The target is the caffeyl-CoA reductase-Etf complex subunit CarC from Betaproteobacteria, possibly a single domain of it.

Target sequence: MGVLDIFRSSVGAAAIGIGQRALDESVARITTRQLYGKAMSEMDAVRHRIAEMVVQLEGARLLVHRAAWKRDVLKARITLEASMAKMQGTEAAFQVVDAAVQLWGGQGITCGSVVERLYRDVRPMRIYEGASEVHKTIIGRQILRSGV

Starting minibinder: SLFEILLKAGKKLDLGGLTLYMEDRKDENGEPVIVLTFKDADGKTVEAVFNDEDETPLYVKAEDDVTQVMVLDEASNKIDEWYEEQQ

Predicted starting complex, target first:
């Protein structure tokens, strides 16, 4: 049913928005926070973590855009694409928010951090378990196309 | 379609902890649109707005991204379950 496809891709897009907020807050923190007289942004481990977060969000964003493009331009059913966008969008959001919390670490306990609130917000989504099983089934069936 | 099901149900569907209702509205330019409103048990809402004539999705409106994720994810699961029960 086409309405579910739209809801699912819309969930993916909103989840990416949550992840993007966490990334933006992380970039702001690491460029202004000092450790031993140096900005956190000067540490390679921090730079690598930011890069991983960016790649995850960009990959998920492309899946959302692909679903929207196929629906709007090709006028096609997007059952496969919507499930991929929802599944990866929510996974990327959780991974990015989790990484942001790691960057705040114990050194961030003096802040009422936005990223800790974002983590509490995404955790109930059950991104890692159960919540994705429907989409794994949909994706698998669409790819294998049992019966001809 | 979901719209036909809602019309037959009197533009309201109770999905157990989630209420879905449909209404005709006019947008800021006076153009007719169809609005699906989802309300969860906590009173949080998401509106999905569609073109009146061809049911093309126009946009989704929610308080914030978290509400959009939580309410629409629940809605899609509930509607999917409802379809399976109708067989």
């Amino acid at each position: 049913m086409g309405v579910l496809d739209i809801f699912r891709s819309s969930v993916g897009a909103a989840a990416i928005g949550i992840g993007q907020r966490a990334l933006d807050e992380s970039v702001a923190r690491i460029t202004t926070r000092q450790l031993y007289g140096k900005a956190m942004s000067e540490m390679d481990a921090v730079r690598h973590r930011i890069a991983e977060m960016v790649v995850q969000l960009e990959g998920a964003r492309l899946l959302v855009h692909r679903a929207a493009w196929k629906r709007d331009v090709l006028k096609a059913r997007i059952t496969l694409e919507a499930s991929m966008a929802k599944m990866q969008g929510t996974e990327a959001a959780f991974q990015v928010v989790d990484a942001a919390v790691q960057l705040w670490g114990g050194q961030g306990i003096t802040c009422g951090s936005v990223v800790e609130r974002l983590y509490r917000d995404v955790r109930p989504m059950r991104i890692y378990e159960g919540a994705s099983e429907v989409h794994k089934t949909i994706i698998g069936r669409q790819i294998l196309r049992s019966g001809v | 379609s979901l719209f036909e099901i809602l019309l037959k149900a009197g533009k309201k569907l109770d999905l157990g902890g989630l209420t879905l209702y449909m209404e005709d509205r006019k947008d800021e330019n006076g153009e007719p649109v169809i609005v699906l409103t989802f309300k969860d048990a906590d009173g949080k809402t998401v509106e999905a707005v569609f073109n009146d004539e061809d049911e093309t999705p126009l946009y989704v409106k929610a308080e914030d991204d978290v509400t959009q994720v939580m309410v629409l994810d629940e809605a899609s699961n509930k509607i999917d379950e409802w379809y399976e029960e109708q067989q």

All structures and outcomes here were computed from predicted interfaces, and none was measured.

## Trial 1: V69I/I79V

Introduced into the starting binder, V69I/I79V was a large setback for predicted binding. Both positions lie on the binder's second helix, where V69 had nestled among target V11, A14, A15 and M125, and I79 had rested against target L4. The variant could not be placed reliably on the target. An extra carbon at 69 may have crowded a snug site, or the shorter residue at 79 may have lost its reach.

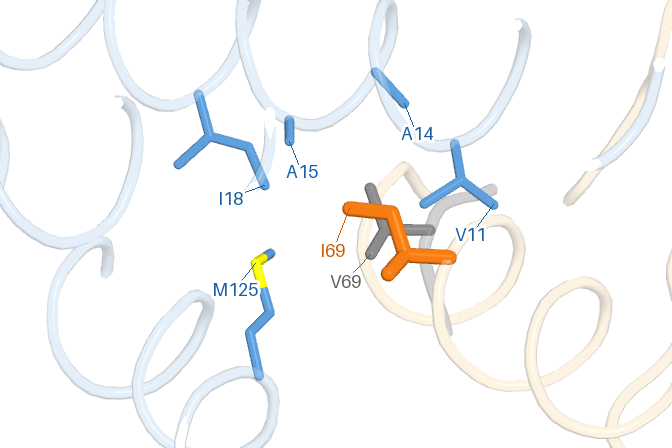
V69I beside target V11, A14, A15, I18 and M125, with the old side chain gray, the new one orange and target residues blue. The close-ups each come from a single predicted structure, whose polar contacts are dashed; some don't hold up in repeat predictions, and the text doesn't count them.

## Trial 2: V66A

With V66A, the binder was predicted to bind less tightly. V66, on the second helix, had touched target I18 and D121, and the alanine variant gave no dependable model of the complex. Losing two methyl groups probably removed packing that this early design relied on, so the starting sequence remained the current lead.

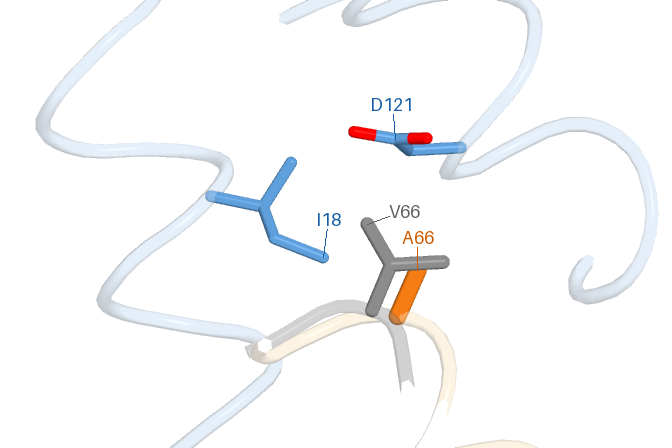
V66A with target I18 and D121.

## Trial 3: V60I

In the computational screen, V60I was predicted to strengthen binding. This position on the binder's fifth strand only grazed target S10, both before and after, so the contacts do not explain the gain. The larger side chain may have improved packing within the binder. V60I was carried forward in the current lead.

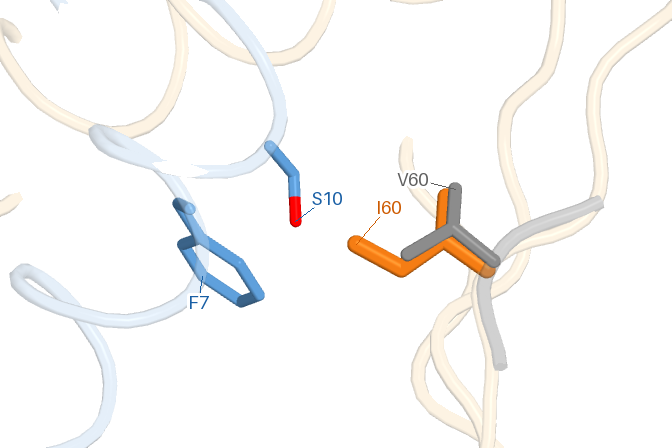
V60I with target F7 and S10.

## Trial 4: D65M/D73F

D65M/D73F was a major setback for modelled binding. On the second helix, D65 had lain against target A14 and I18, while D73 had touched target V11 and formed a salt bridge with target K86. No convincing bound arrangement emerged for the variant. Phenylalanine cannot pair with a lysine's charge as aspartate does, which is a plausible cost, although D65M may also have contributed.

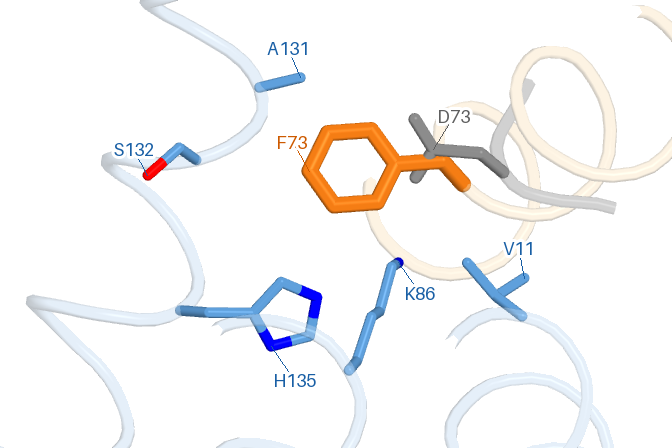
D73F with target V11, K86, A131, S132 and H135.

## Trial 5: P57A/D65N

With P57A/D65N, the binder was expected to bind far less tightly. The loop residue P57 had contacted target I6, and D65 had contacted target A14 and I18. The variant's placement was too uncertain to read new contacts from it. Alanine could have loosened a loop that proline held rigid, while asparagine removed a charge, and the two effects could not be separated.

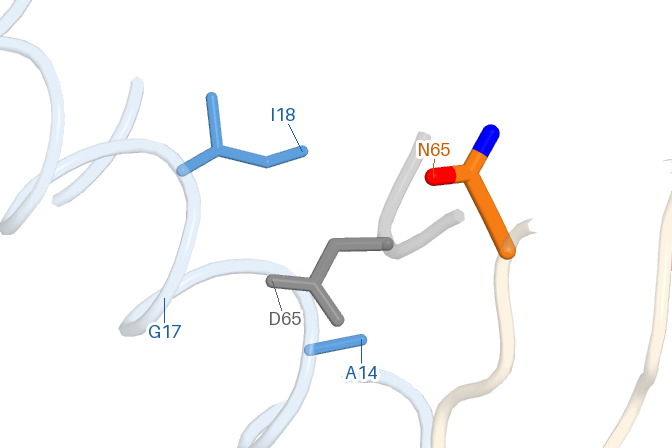
D65N near target A14, G17 and I18, with the variant laid onto the earlier design's pose.

## Trial 6: D73N

D73N was predicted to weaken binding. The binder's aspartate had supplied a salt bridge to target K86 and contact with target V11, whereas asparagine only brushed V11, K86 and Y128. The two side chains are similar in size, so the likely cost was giving up the charge pair without gaining a firm interaction in this background.

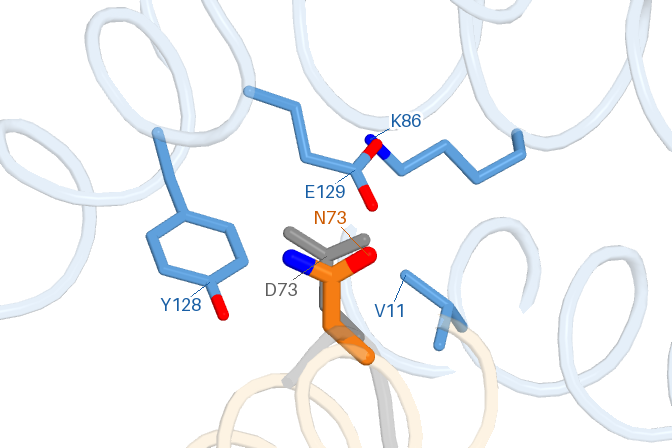
D73N with target V11, K86, Y128 and E129.

## Trial 7: Y83E

Introduced into the current lead, Y83E was a large computed setback. Tyrosine and glutamate both reached target M1 from the far end of the second helix, but binder D73 lost its contact with target V11. A charged carboxylate is a poorer partner for methionine than an aromatic ring and may have shifted the helix, though the contacts only partly explain so large a drop.

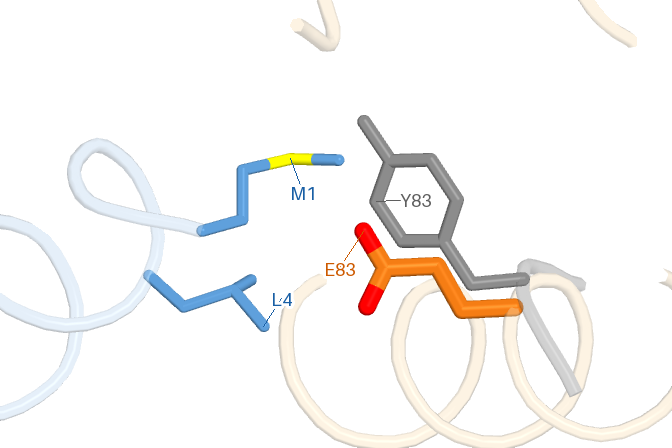
Y83E with target M1 and L4.

## Trial 8: D73N/S76L

With D73N/S76L, the binder was predicted to bind more tightly. S76 had hardly reached target L4 and R8, but leucine settled against L4, F7 and R8. N73 made a hydrogen bond to target K86 in place of the salt bridge.

Elsewhere, binder T56 and I60 gained contacts with target I6 and F7 respectively, while binder L72 lost F7. Binder Q68 moved its hydrogen bond from the backbone of target S10 to the side chain.

Because D73N alone had been unfavorable in the same background, the gain pointed to S76L, which probably covered a hydrophobic patch that serine left open. Both substitutions joined the current lead.

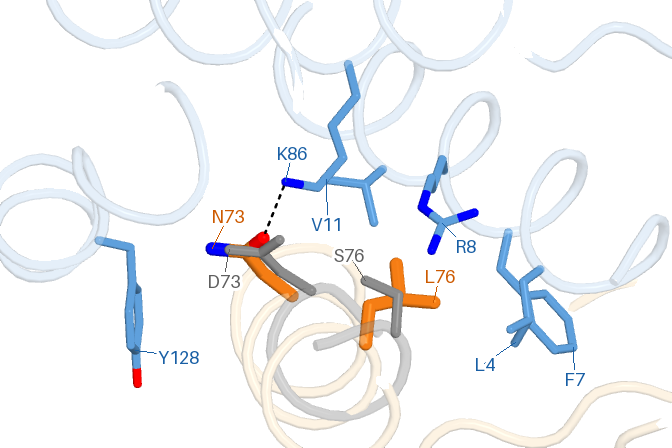
D73N/S76L with target L4, F7, R8, V11, K86 and Y128.

## Trial 9: V66A/Q68L

In the screen, V66A/Q68L was predicted to leave binding about unchanged. A66 kept target D121 but lost I18, and binder M70 lost target P124. L68 gave up glutamine's hydrogen bond to target S10, retained A14 and added V11. That new hydrophobic contact may have offset the smaller residue at 66, or the improved lead may have depended less on valine. Neither substitution was kept.

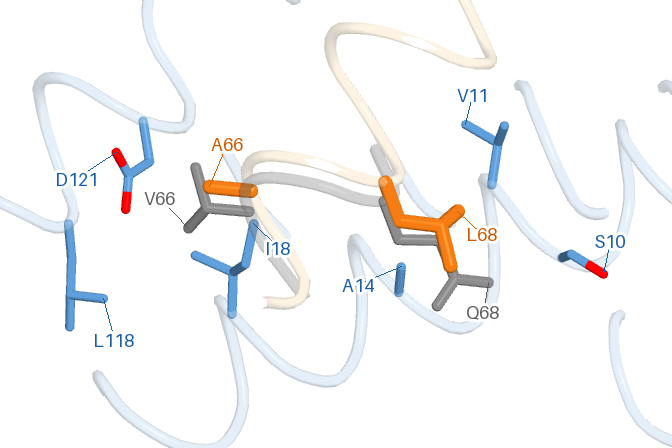
V66A/Q68L with target S10, V11, A14, I18, L118 and D121.

## Trial 10: L2I/F50L

L2I/F50L was a severe setback for predicted binding. L2, on the first helix, had pressed against target V3, while isoleucine only skimmed V3 and L4. On the fourth strand, F50 had spanned target V3 and F7, but leucine reached only F7.

Binder L36 and N77 picked up target F7 and A131 respectively, and binder T56 lost target I6. Both substitutions withdrew contact from V3, suggesting that covering this residue mattered more than the additions.

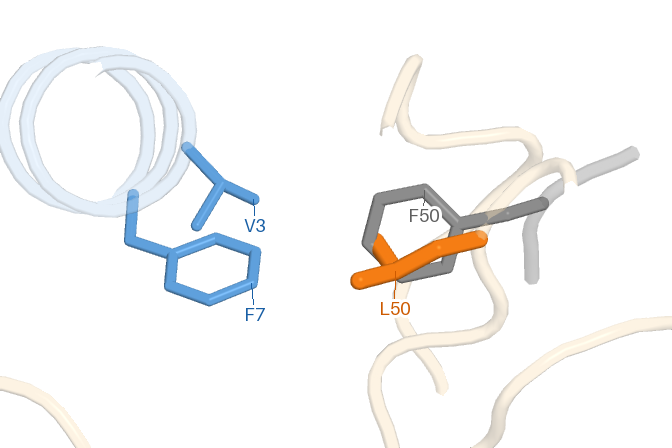
F50L with target V3 and F7.

## Trial 11: F50A/Q68S

With F50A/Q68S, the binder was modelled as binding much less tightly. A50 no longer reliably reached the target, leaving phenylalanine's contacts with V3 and F7 behind. S68 lost the hydrogen bond to target S10 and kept only a faint contact with A14. Binder P57 gained target F7, but this apparently could not make up for shortening two interface side chains.

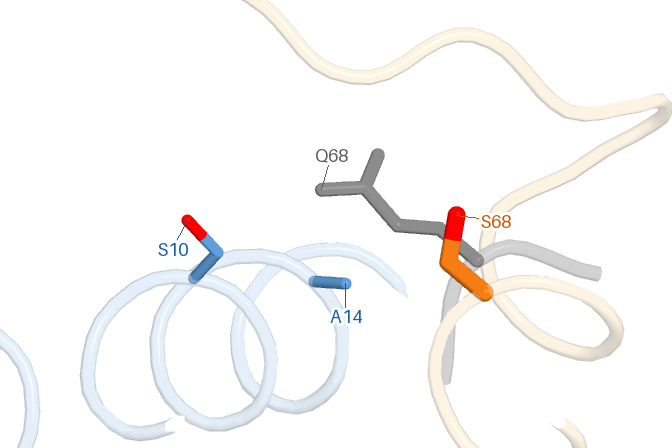
Q68S with target S10 and A14.

## Trial 12: T56V/N73Q

T56V/N73Q was predicted to make little difference to binding. In the binder's loop, V56 kept the contact with target I6 but lacked the hydroxyl that had hydrogen-bonded to target R71. The longer Q73 preserved the hydrogen bond to target K86 and also lay against K86 and Y128. The loss and gain may have cancelled, and the current lead was retained.

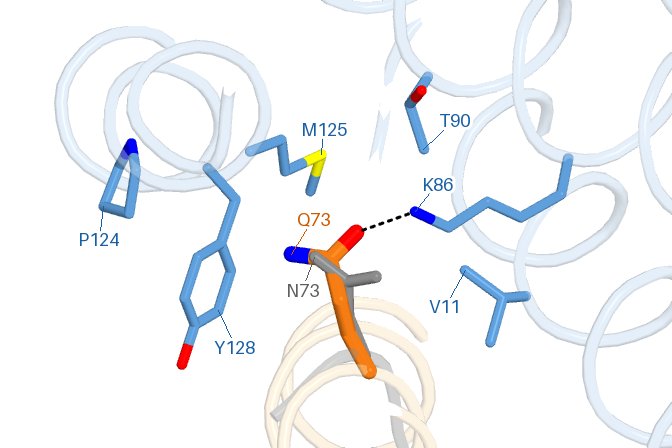
N73Q with target V11, K86, T90, P124, M125 and Y128.

## Trial 13: V66T/L76F

Introduced into the current lead, V66T/L76F was a large setback for computed binding, and the complex could not be modelled with confidence. V66 had contacted target I18 and D121, and L76 had fitted against target L4, F7 and R8. Threonine may have put a hydroxyl too near I18, or the rigid ring may not have fitted where leucine did.

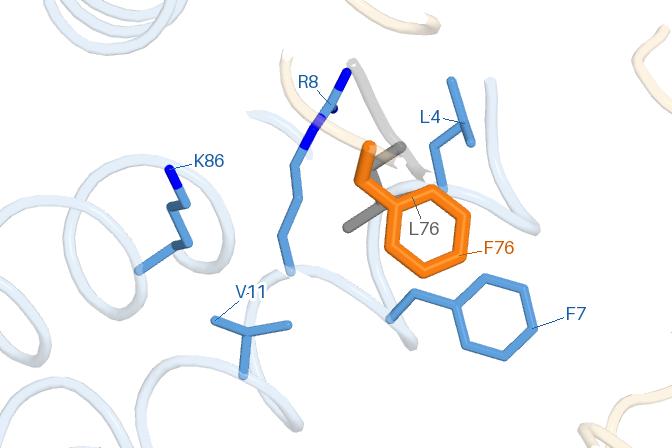
L76F with target L4, F7, R8, V11 and K86.

## Trial 14: F38Y

With F38Y, the binder was expected to bind far less tightly. F38, on the third strand, had leaned against target F7, and the tyrosine variant had no trustworthy bound position. The only addition was a hydroxyl, which suggests that this spot lacked either the room or a hydrogen-bonding partner for it.

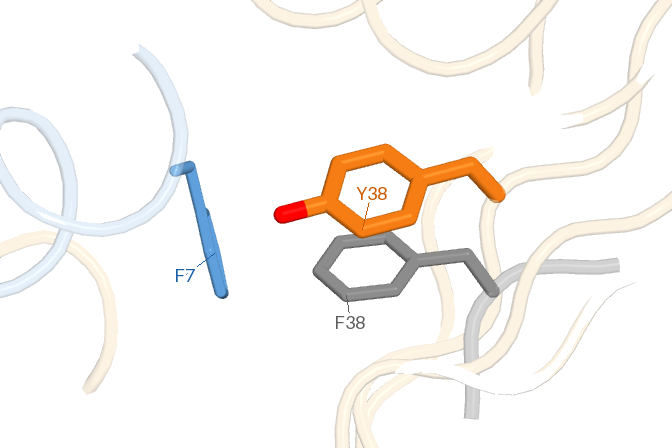
F38Y with target F7.

## Trial 15: L20I/F38L

In the screen, L20I/F38L was predicted to strengthen binding. Position 20, on the second strand, made no consistent target contact with either residue, and L38 kept the contact with target F7.

The surroundings rearranged. Binder F3 gained target V3, binder P57 gained target R71, and binder Q68 hydrogen-bonded to the backbone of target S10. Meanwhile, binder A48 and I60 lost target F7, and binder T56 lost target I6. A smaller nonpolar residue at 38 may have let the binder seat better, but L20I could have helped through the core. Both entered the current lead.

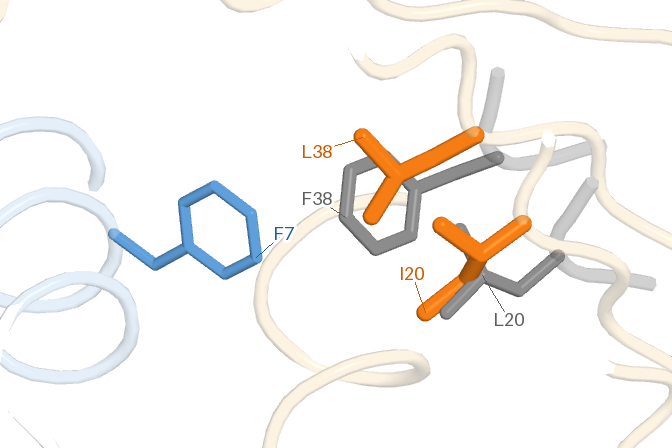
L20I/F38L with target F7.

## Trial 16: F50L/D80M

F50L/D80M was a setback for predicted binding. Leucine at 50 only grazed target V3, which phenylalanine had contacted firmly, and binder L2 and F3 also lost V3. On the second helix, D80 had been marginally near target R8, and methionine was similarly marginal at L4 and R8. Uncovering V3 again looked the likelier cause, although D80M also removed a negative charge near an arginine.

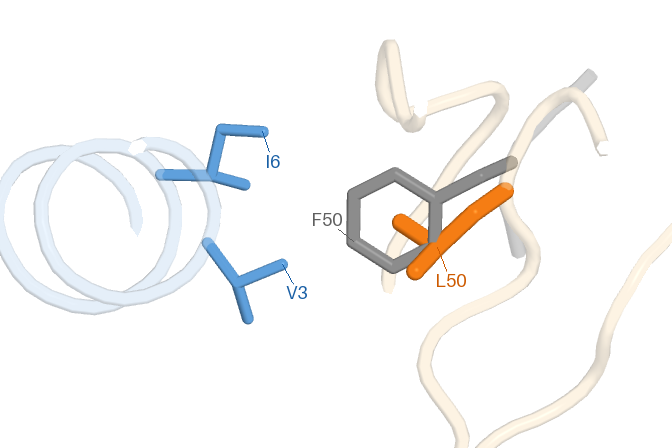
F50L with target V3 and I6.

## Trial 17: V69I/L76Y

With V69I/L76Y, the binder was predicted to bind much less tightly. I69 added target V11 to its contacts with A14, A15 and M125. Y76 kept target L4, F7 and R8, lost K86, and reached H135 with a hydrogen bond. Binder A75 also gained target F7.

However, binder V66 lost target I18, binder L72 lost target S10, and N73 lost its hydrogen bond to target K86. The bulkier pair probably made its new contacts by displacing the rest of the helix.

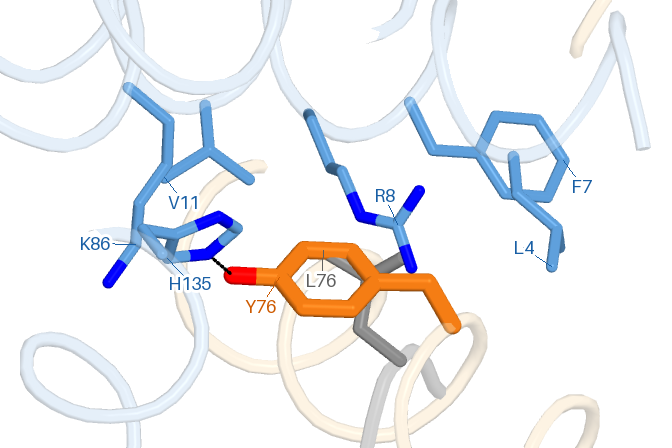
L76Y with target L4, F7, R8, V11, K86 and H135.

## Trial 18: A48V/L72A

A48V/L72A was predicted to weaken binding sharply, and no reliable complex was obtained. A48, on the fourth strand, had been just within reach of target F7, while L72, mid-way along the second helix, had covered target F7, S10 and V11. Alanine at 72 probably left a hollow, and valine at 48 may have added crowding near F7.

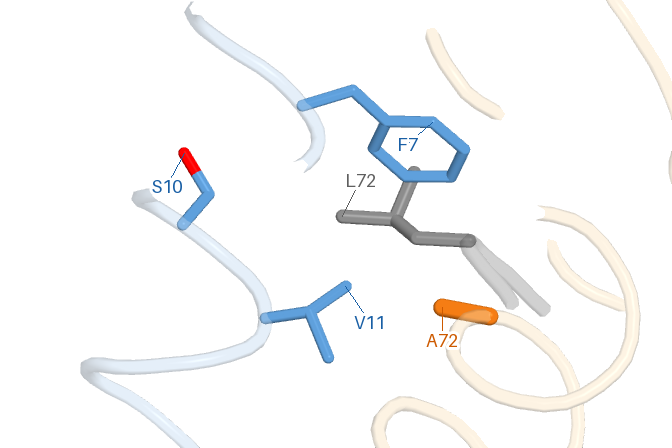
L72A with target F7, S10 and V11.

## Trial 19: L72D

Introduced into the current lead, L72D was a large setback for modelled binding. Leucine had lain across target F7, S10 and V11, and the aspartate variant could not be positioned with any certainty. Burying a carboxylate against this mostly nonpolar surface would be costly, which likely compounded the loss of leucine's packing.

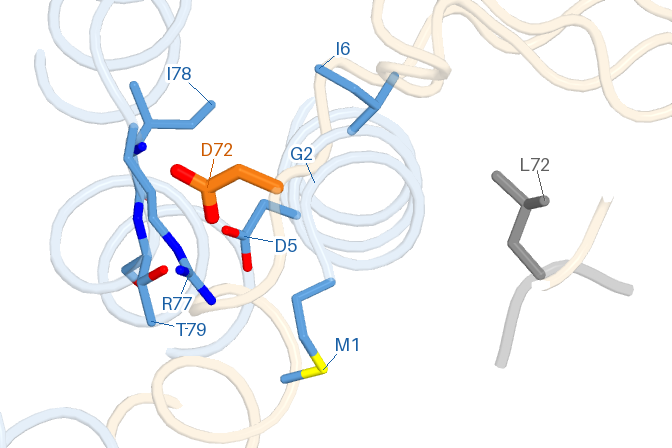
L72D near target M1, G2, D5, I6, R77, I78 and T79, with the variant laid onto the earlier design's pose.

## The final design

The best design came from trial 15 and carried L20I/F38L/V60I/D73N/S76L. It was predicted to bind far better than the starting binder, with a confidently modelled interface.

Final sequence: SLFEILLKAGKKLDLGGLTIYMEDRKDENGEPVIVLTLKDADGKTVEAVFNDEDETPLYIKAEDDVTQVMVLNEALNKIDEWYEEQQ

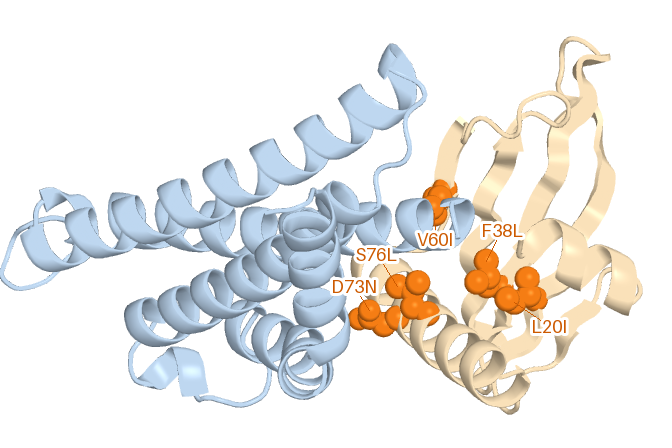
The whole final complex, with the target pale blue, the binder pale orange and side chains that differ from the start as orange spheres.

## What this target wants

The predictions favored a binder helix laying medium-sized aliphatic side chains along the target's helical surface. Binder L72 and L76 covered the region around target F7, V69 fitted against target A14, A15 and M125, V66 met target I18, and I79 met target L4. Beside that helix, the predictions favored nonpolar L38 against target F7, isoleucine at 60, and L2, F3 and F50 together covering target V3.

Polar groups suited the margins, with binder Q68 bonding to target S10, E74 to target Y128, and N73 to target K86. Asparagine at 73 was favorable only alongside L76, and glutamine also kept the bond.

The models argued against acidic residues at 72 or 83 and tyrosine at 38. Variants with a smaller residue at 50, isoleucine at 69 or an aromatic ring at 76 also fared poorly, though these were only tested in pairs. Overall, the predictions favored filling open hydrophobic space without disturbing the contacts around it.